The binder covers a patch of strands and loops on the large ribosomal subunit protein uL24, where exposed nonpolar side chains lie among lysines and aspartates. It is a 74-residue minibinder made of two helices joined by a loop.

Target sequence: MNFRINDEVIVISGASKGHQGKIIKIDRDAKKVIVEGAAKVWKHVRQSQKNPQGGRLSKEMPISASNVMIVDPSTGKPSRIGLRFLQDGSKERFAKQSGTSLGQVSPAKSSRAAK

Starting binder sequence: GEGETEEERRRRERRIAELRERQLDVFDMMEALEEENGPPEDYDDWSPEARARLRRFWRIFDRLQRLMEREERR

In silico complex, binder last:
């Protein structure tokens, strides 16, 4: 799974289908993500020092990572994520639809770039 | 949809609410595991028992989600 916190994604299936937002939490083993504003439910919480107000709080619930796709920053459309090596040997994610970079995954290794 | 009585609709809505409350309870248990063991980004630092418990909680969470979706389609 190649998603990262703060990736802009769109929900492509399920009850939150069509919602677009940033990933705020990832569980890589379970292949779950929490998307800001998606799958919100209300939860009753007791008054405590941690929650001095108590009552009802809104909570984003996790959804399957298979239910989201990256939003291509160039086109604004859903895209799959690709991986590629740059000239300096670093690895980056890119939106396969347009080829636009999504950021570096690993740091540059100059020996890798020379080949 | 059409043909559902008011009593049937209220009963379905109560079932969905009960399933949601159980799902939220499971999610609270998952959050407690994360507080005990650290974020799941690095699962290898968790004990095998803690990882197994988290996986079991995910299975229950997913089953409850499917049951709620089934009730919504009725």
């Amino acid at each position: 799974m190649n998603f990262r916190i703060n990736d802009e994604v769109i929900v492509i299936s399920g009850a939150s289908k069509g919602h677009q937002g940033k990933i705020i939490k990832i569980d890589r083993d379970a292949k779950k993500v929490i998307v800001e504003g998606a799958a919100k439910v209300w939860k009753h919480v007791r008054q405590s020092q941690k929650n001095p107000q108590g009552g009802r709080l809104s909570k984003e619930m996790p959804i399957s990572a298979s239910n989201v796709m990256i939003v291509d920053p160039s086109t604004g459309k859903p895209s799959r994520i690709g991986l590629r090596f740059l000239q300096d040997g670093s690895k980056e994610r890119f939106a396969k639809q347009s080829g636009t970079s999504l950021g570096q995954v690993s740091p540059a290794k100059s020996s890798r770039a020379a080949k | 949809g059409e043909g559902e009585t008011e009593e049937e609709r209220r009963r379905r809505e109560r079932r969905i609410a009960e399933l949601r409350e159980r799902q939220l309870d499971v999610f609270d248990m998952m959050e407690a595991l994360e507080e005990e063991n650290g974020p799941p980004e690095d699962y290898d630092d968790w004990s095998p028992e803690a990882r197994a418990r988290l996986r079991r909680f995910w299975r229950i969470f997913d089953r409850l989600q499917r049951l709620m979706e089934r009730e919504e389609r009725r």

All structures and effects on binding described here are computed, and none has been measured at the bench. Each round makes substitutions in the baseline, the best binder up to that point.

## Round 1: Q23, D28 and R55

In the starting binder, Q23 rests on target M61, D28 forms salt bridges with target K43 and K59, and R55 pairs with target D29. What does Q23→F/D28→Y/R55→K do?

The variant comes out behind in the prediction and is set aside. It cannot be placed reliably on the target, so its contacts are unknown. Removing the negative charge between the lysines is a plausible cost, but the three substitutions cannot be judged separately.

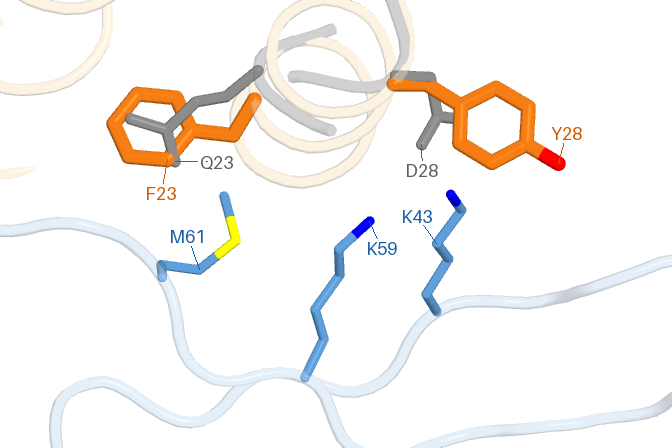
D28→Y and Q23→F are overlaid on the earlier pose, with old side chains gray, new ones orange and target K43, K59 and M61 blue. Each close-up shows one of several predicted models, with close polar atoms joined by dashes; some don't hold up in repeat predictions, and the text doesn't count them.

## Round 2: E34

Binder E34, in the first helix, makes a salt bridge with target K25 but also lies near the like charge of target D27. How does E34→I fare?

The prediction is essentially unchanged, and E34 stays. Isoleucine finds no lasting contact with the target. An attraction and a repulsion disappear together, and their effects may roughly cancel.

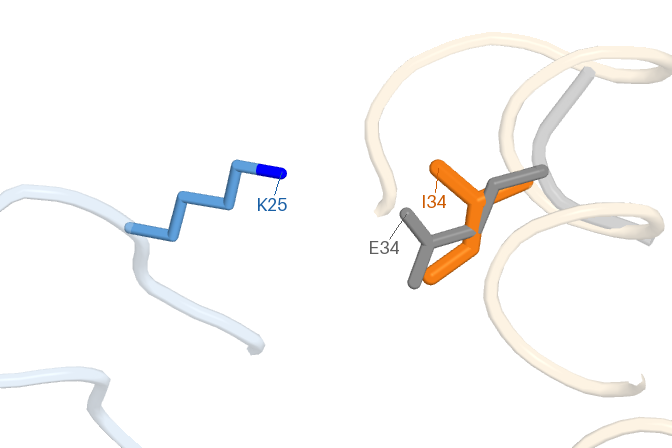
E34→I is shown beside target K25.

## Round 3: W58

On the binder's second helix, W58 hydrogen bonds to target D27 and lies against target A30, K32 and P62. What follows from W58→E?

This substitution is predicted to destabilize the complex, so W58 remains. No dependable arrangement of the two chains emerges. Glutamate probably covers too little of the surface beneath the indole ring, and it puts a negative charge where target D27 had a hydrogen bond donor.

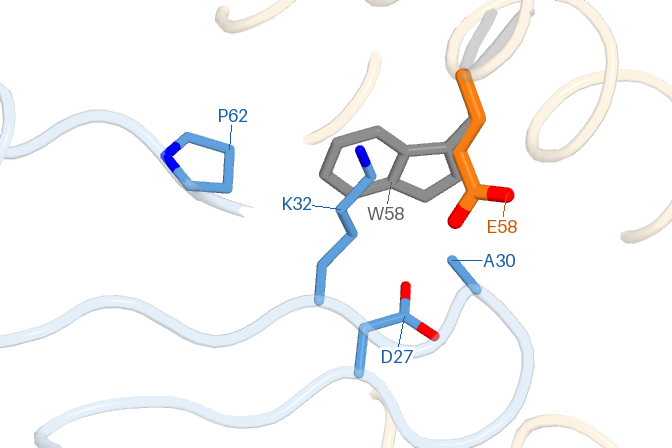
W58→E is overlaid on the earlier pose with target D27, A30, K32 and P62.

## Round 4: R20

Binder R20, in the first helix, leans on target V41. Does R20→Q make a difference?

It comes out ahead in the prediction, and Q20 enters the baseline. Glutamine still lies against V41, while elsewhere binder R55 loses its salt bridge to target D29. These contacts do not explain the gain, though a neutral side chain may sit more comfortably than arginine near a lysine-rich surface.

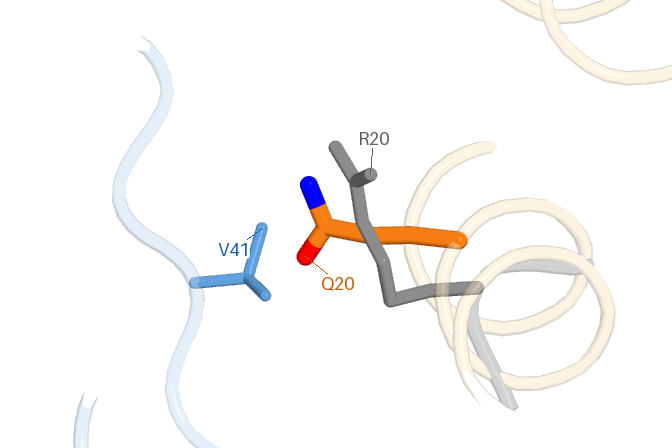
R20→Q appears next to target V41.

## Round 5: Q23, F27 and D62

Binder Q23 now only grazes target M61, binder F27 lies across target K59, M61 and P62, and binder D62 pairs with target K32. What is the effect of Q23→D/F27→Y/D62→P?

The variant comes out far behind in the prediction, with no trustworthy placement, and is dropped. Proline could disturb the second helix as well as remove a salt bridge, and the other two substitutions add polarity near the nonpolar target M61. This round alone cannot divide the blame.

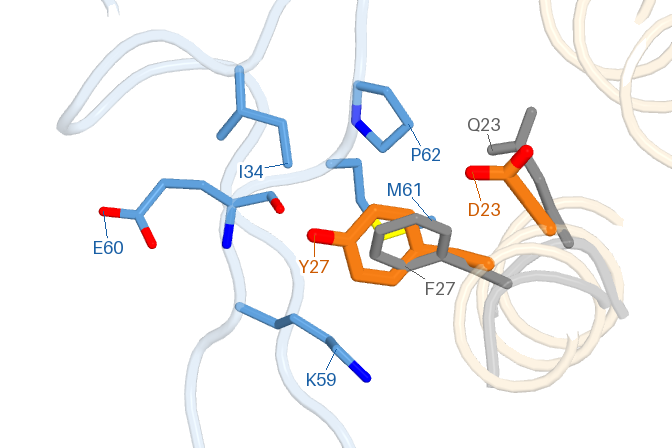
F27→Y and Q23→D are overlaid on the earlier pose near target I34, K59, E60, M61 and P62.

## Round 6: Q20, L24 and P40

Binder Q20 touches target V41, binder L24 nestles among target V41, K43 and M61, and P40 in the binder's loop rests on target D27. Where does Q20→K/L24→Y/P40→R leave the design?

It finishes about level in the prediction, and the baseline stands. K20 just brushes V41, while Y24 trades M61 for target S58 and K59. R40 forms a salt bridge with target D27 but approaches the positive target K25. Target K43 exchanges binder D28 for binder D25 and also meets binder E21, and binder F27 reaches target I34. Gains and losses appear to offset each other.

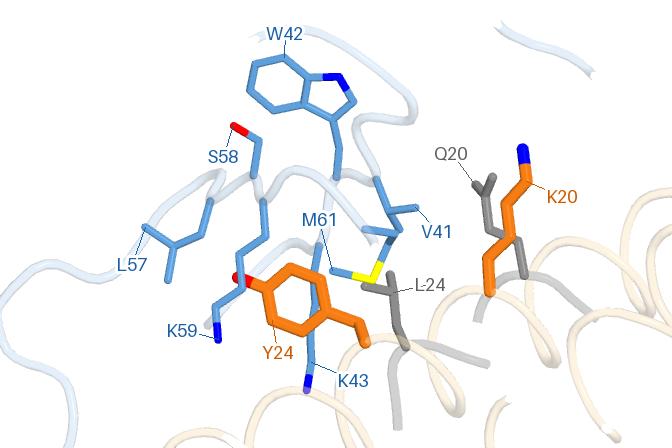
L24→Y and Q20→K are shown with target V41, W42, K43, L57, S58, K59 and M61.

## Round 7: D28

From within the first helix, binder D28 pairs with target K43 and K59. What happens with D28→P?

Proline here is predicted to destabilize the complex severely, and D28 is retained. The variant's position on the target is uncertain. Proline has neither a charge for the lysines nor a backbone NH for the helix, so it likely costs both the salt bridges and the local shape.

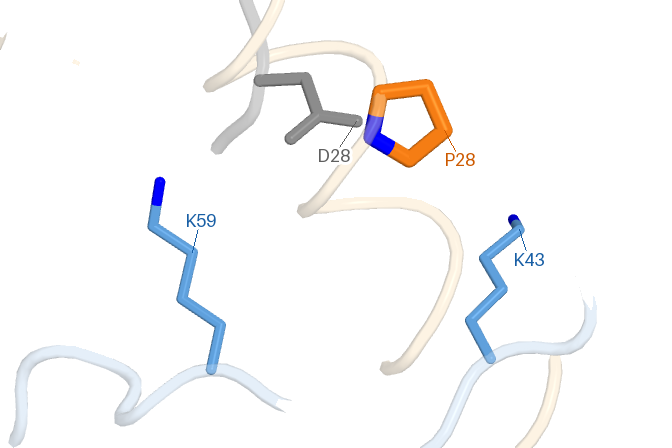
D28→P is drawn with target K43 and K59.

## Round 8: Q20, E41 and E72

Binder Q20 sits against target V41. E41 in the binder's loop and E72 in its second helix make only glancing contact with target I26 and A15, respectively. How does Q20→L/E41→K/E72→D compare with the baseline?

In the prediction it comes out behind, and none of it is kept. There is no reliable model of its contacts to explain why. Leucine would ordinarily suit a valine neighbor, and the charge reversal at 41 might be unwelcome near the target's lysines, but neither is tested alone.

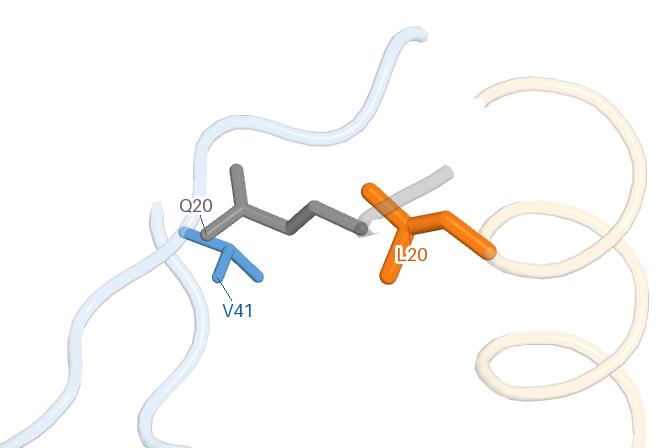
Q20→L is shown beside target V41.

## Round 9: F61

Binder F61, on the second helix, presses against target M61 and P62. What does the larger ring of F61→W bring?

Tryptophan is predicted to destabilize the complex, leaving the baseline as it is. The model settles on no convincing way to dock the variant. One possibility is that the fused rings are too wide for a space that accommodates a phenyl ring.

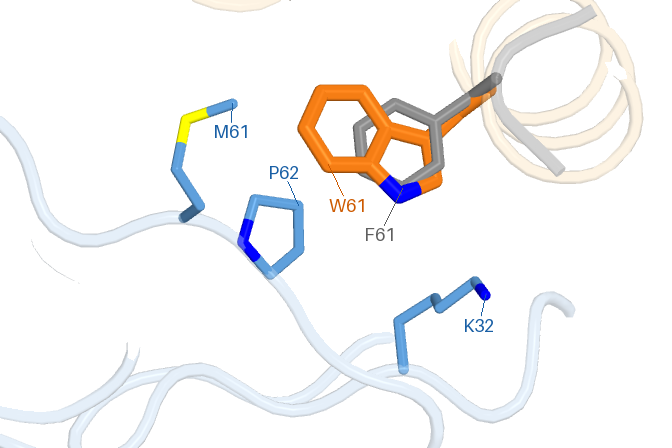
F61→W appears with target K32, M61 and P62.

## Round 10: E21

Binder E21 lies in the first helix and has no persistent contact with the target. What comes of E21→Q?

The change is predicted to stabilize the complex, and Q21 is carried forward. Glutamine has no steady partner either, so direct contacts do not account for the result. An indirect effect on the helix or its charge balance is possible.

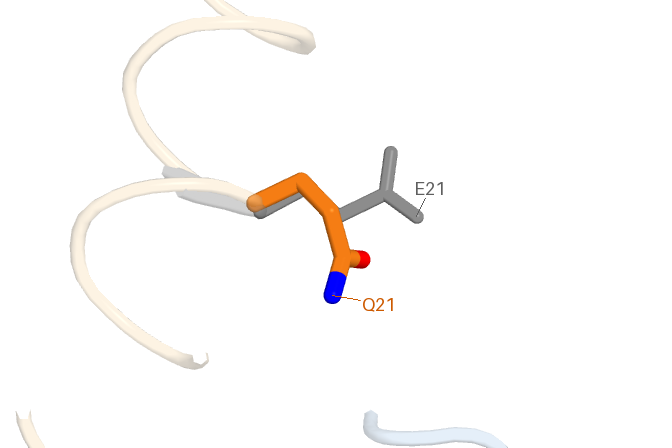
E21→Q is shown with no target residue near enough to draw.

## Round 11: F61

Binder F61 still rests on target M61 and P62. How does F61→Y turn out?

Tyrosine comes out ahead in the prediction and joins the baseline. Its ring keeps the same packing, and it adds a hydrogen bond to the backbone of target P62. Set beside tryptophan, this suggests that the site suits a single six-membered ring, with a hydroxyl at the tip able to reach a polar partner.

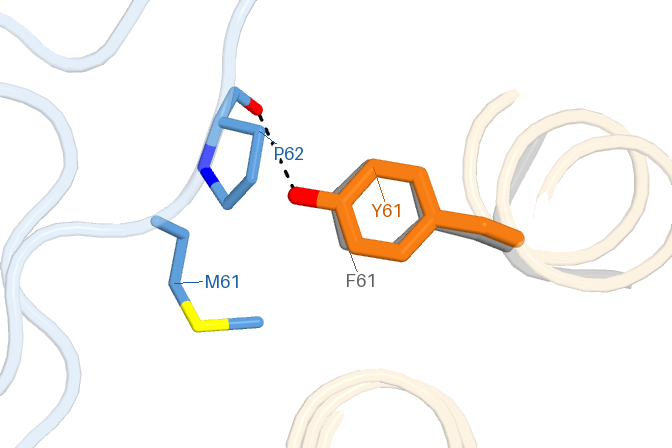
F61→Y is drawn against target M61 and P62.

## Round 12: P40, Y43 and D44

In the binder's loop, P40 now skims target K25, Y43 hydrogen bonds to target D27 and lies against target D27 and D29, and D44 has no regular partner. What does P40→V/Y43→S/D44→S do?

Together these are predicted to stabilize the complex, and all three are adopted. V40 settles on target D27, S43 only brushes target D29, and S44 makes no lasting contact. The gain despite losing the tyrosine's interactions is not obvious from the contacts. The loop may take up an easier shape, but no one substitution can be credited.

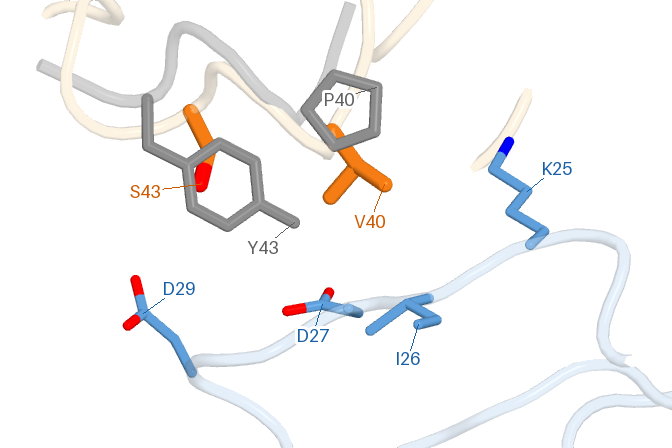
P40→V and Y43→S are shown near target K25, I26, D27 and D29.

## Round 13: L24

Binder L24 fits among target V41, K43 and M61. What is the result of L24→W?

The prediction hardly moves, so leucine stays. Tryptophan spreads over target V41, W42, K43, L57, S58 and K59 but leaves M61. Binder Q21 gains a hydrogen bond to the backbone of target W42 and touches target K43, whose salt bridge shifts from binder D28 to binder D25. As with tyrosine in round 6, a large ring here seems to rearrange the interface without a net benefit.

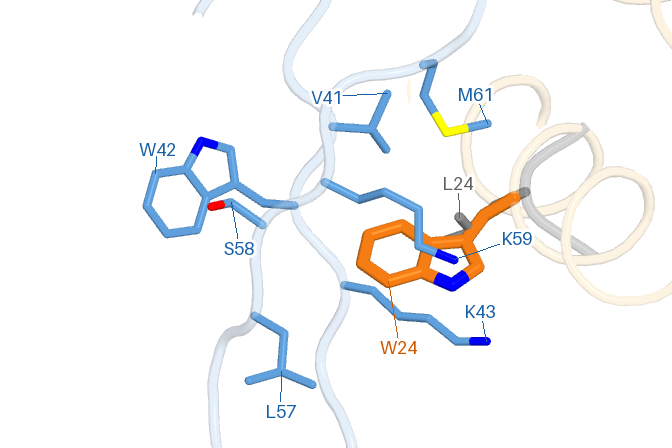
L24→W appears with target V41, W42, K43, L57, S58, K59 and M61.

## Round 14: E2, E6 and M68

Binder E2 near the N-terminus, E6 early in the first helix and M68 in the second helix all lack steady contact with the target. How does E2→P/E6→P/M68→I fare?

This set comes out ahead in the prediction and becomes the baseline. None of the new residues engages the target, yet binder Q21 now hydrogen bonds to the backbone of target W42, binder Q23 rests on target M61, and binder L24 reaches target K59. Proline is generally tolerated at the start of a helix, where its missing NH matters little. The set may subtly adjust how the helices sit, though the individual contributions are unknown.

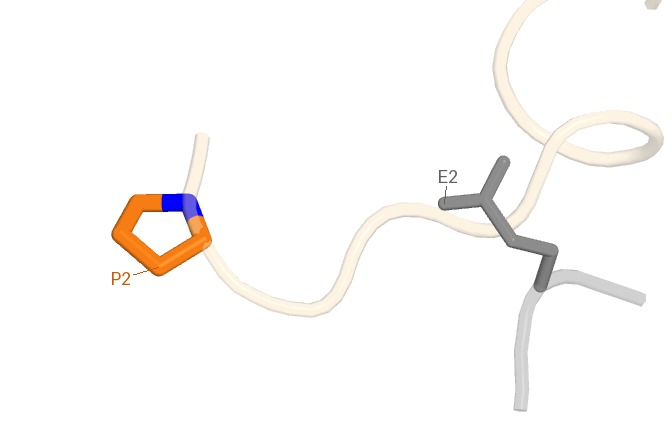
E2→P is shown with the old binder overlaid on the new pose and no target residue close enough to draw.

## Round 15: Q23, L24 and V40

Binder Q23 lies on target M61, binder L24 on target K43, K59 and M61, and binder V40 on target D27. What follows from Q23→E/L24→I/V40→M?

The combination is predicted to destabilize the complex and is discarded. E23 scarcely reaches M61, I24 swaps target K59 for V41, and M40 touches target K25 as well as D27. Binder Q20 loses its contact with target V41, and binder Q21 loses its hydrogen bond to target W42. A poorer seating of the first helix may outweigh the extra contact in the loop.

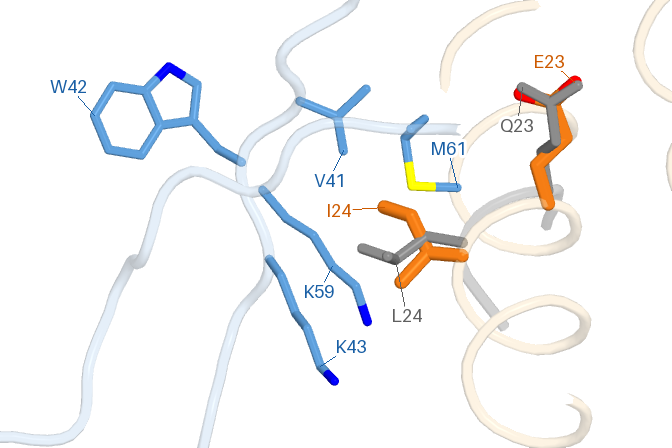
L24→I and Q23→E are drawn with target V41, W42, K43, K59 and M61.

## Round 16: W58

Binder W58 hydrogen bonds to target D27 and covers target D27, A30, K32 and P62. What happens when W58→Y supplies a different polar aromatic ring?

Tyrosine comes out behind in the prediction, and tryptophan is kept. The new ring holds on to A30 and K32 but loses D27 and P62. Although its hydroxyl can donate a hydrogen bond, it apparently lies in the wrong place to stand in for the indole NH.

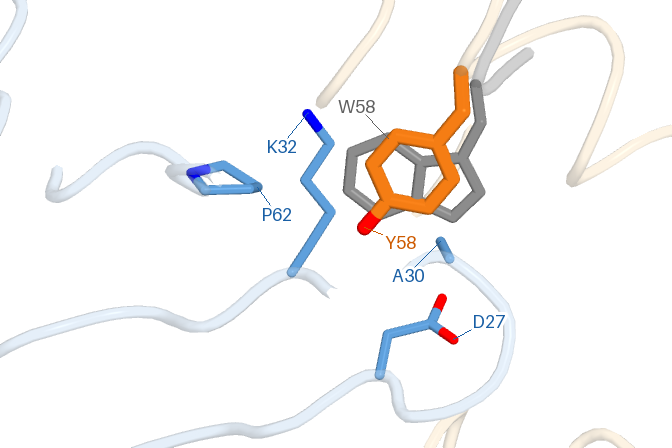
W58→Y is shown among target D27, A30, K32 and P62.

## Round 17: W58

With binder W58 still bonded to target D27 and lying over target A30, K32 and P62, how does W58→F compare?

Phenylalanine is predicted to destabilize the complex greatly and is not adopted. It touches D27, A30 and K32, but both the hydrogen bond and the P62 contact are gone. A new hydrogen bond from binder S43 to target D29 does not make up the difference. Of the residues tried here, only tryptophan seems to combine enough breadth with a well-placed donor.

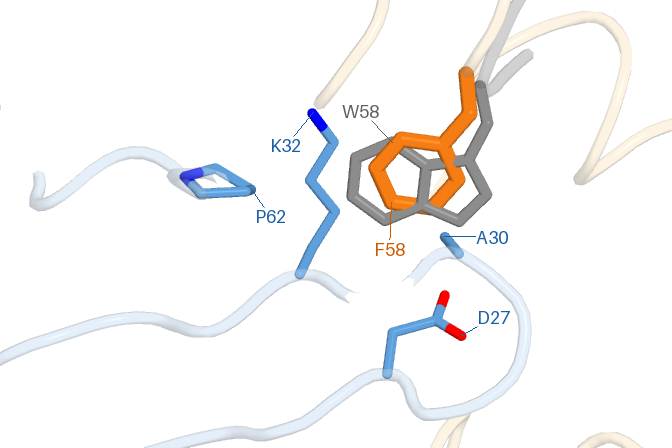
W58→F appears among target D27, A30, K32 and P62.

## Round 18: D62

Binder D62, inside the second helix, forms a salt bridge with target K32. What does D62→P do on its own?

It comes out far behind in the prediction, with no credible docked structure, and D62 stays. As at position 28, lost charge pairing and a distorted helix are both likely causes. This substitution could be enough to explain round 5, although that does not show the other two there to be harmless.

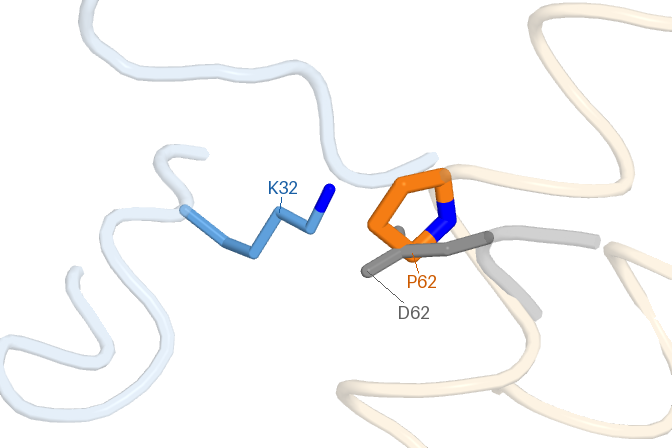
D62→P is overlaid on the earlier pose beside target K32.

## The resulting design

The best design overall carries E2→P/E6→P/R20→Q/E21→Q/P40→V/Y43→S/D44→S/F61→Y/M68→I, and it comes out far ahead of the starting binder in the prediction, with a confidently modelled interface.

Final binder sequence: GPGETPEERRRRERRIAELQQRQLDVFDMMEALEEENGPVEDSSDWSPEARARLRRFWRIYDRLQRLIEREERR

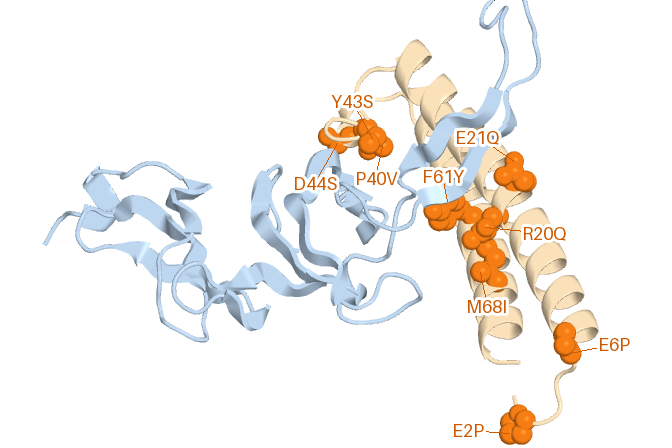
The whole final complex is shown with the target pale blue, the binder pale orange and the side chains that differ from the start as orange spheres.

## What this target wants from a binder

The predictions favor a nonpolar center over target M61 and P62, built from binder L24, F27, W58 and Y61. Position 58 does best with tryptophan, which spans the patch and hydrogen bonds to target D27. Position 61 does best with tyrosine, which adds a hydrogen bond to the target backbone. Leucine is sufficient at 24, where larger rings bring no clear gain. F27 is central in the model but is never varied alone.

Around this center, the favored design offers acidic side chains to the target's lysines: binder D28 to K43 and K59, binder E31 to K59, and binder D62 to K32. The pairing of binder E34 with target K25 appears dispensable. Neutral glutamines are favored at binder positions 20 and 21, beside target V41 and W42, while the loop substitutions and those away from the interface are supported only as groups.

The predictions argue against replacing binder W58, enlarging position 61 to tryptophan, or putting proline in place of the helical aspartates at 28 and 62.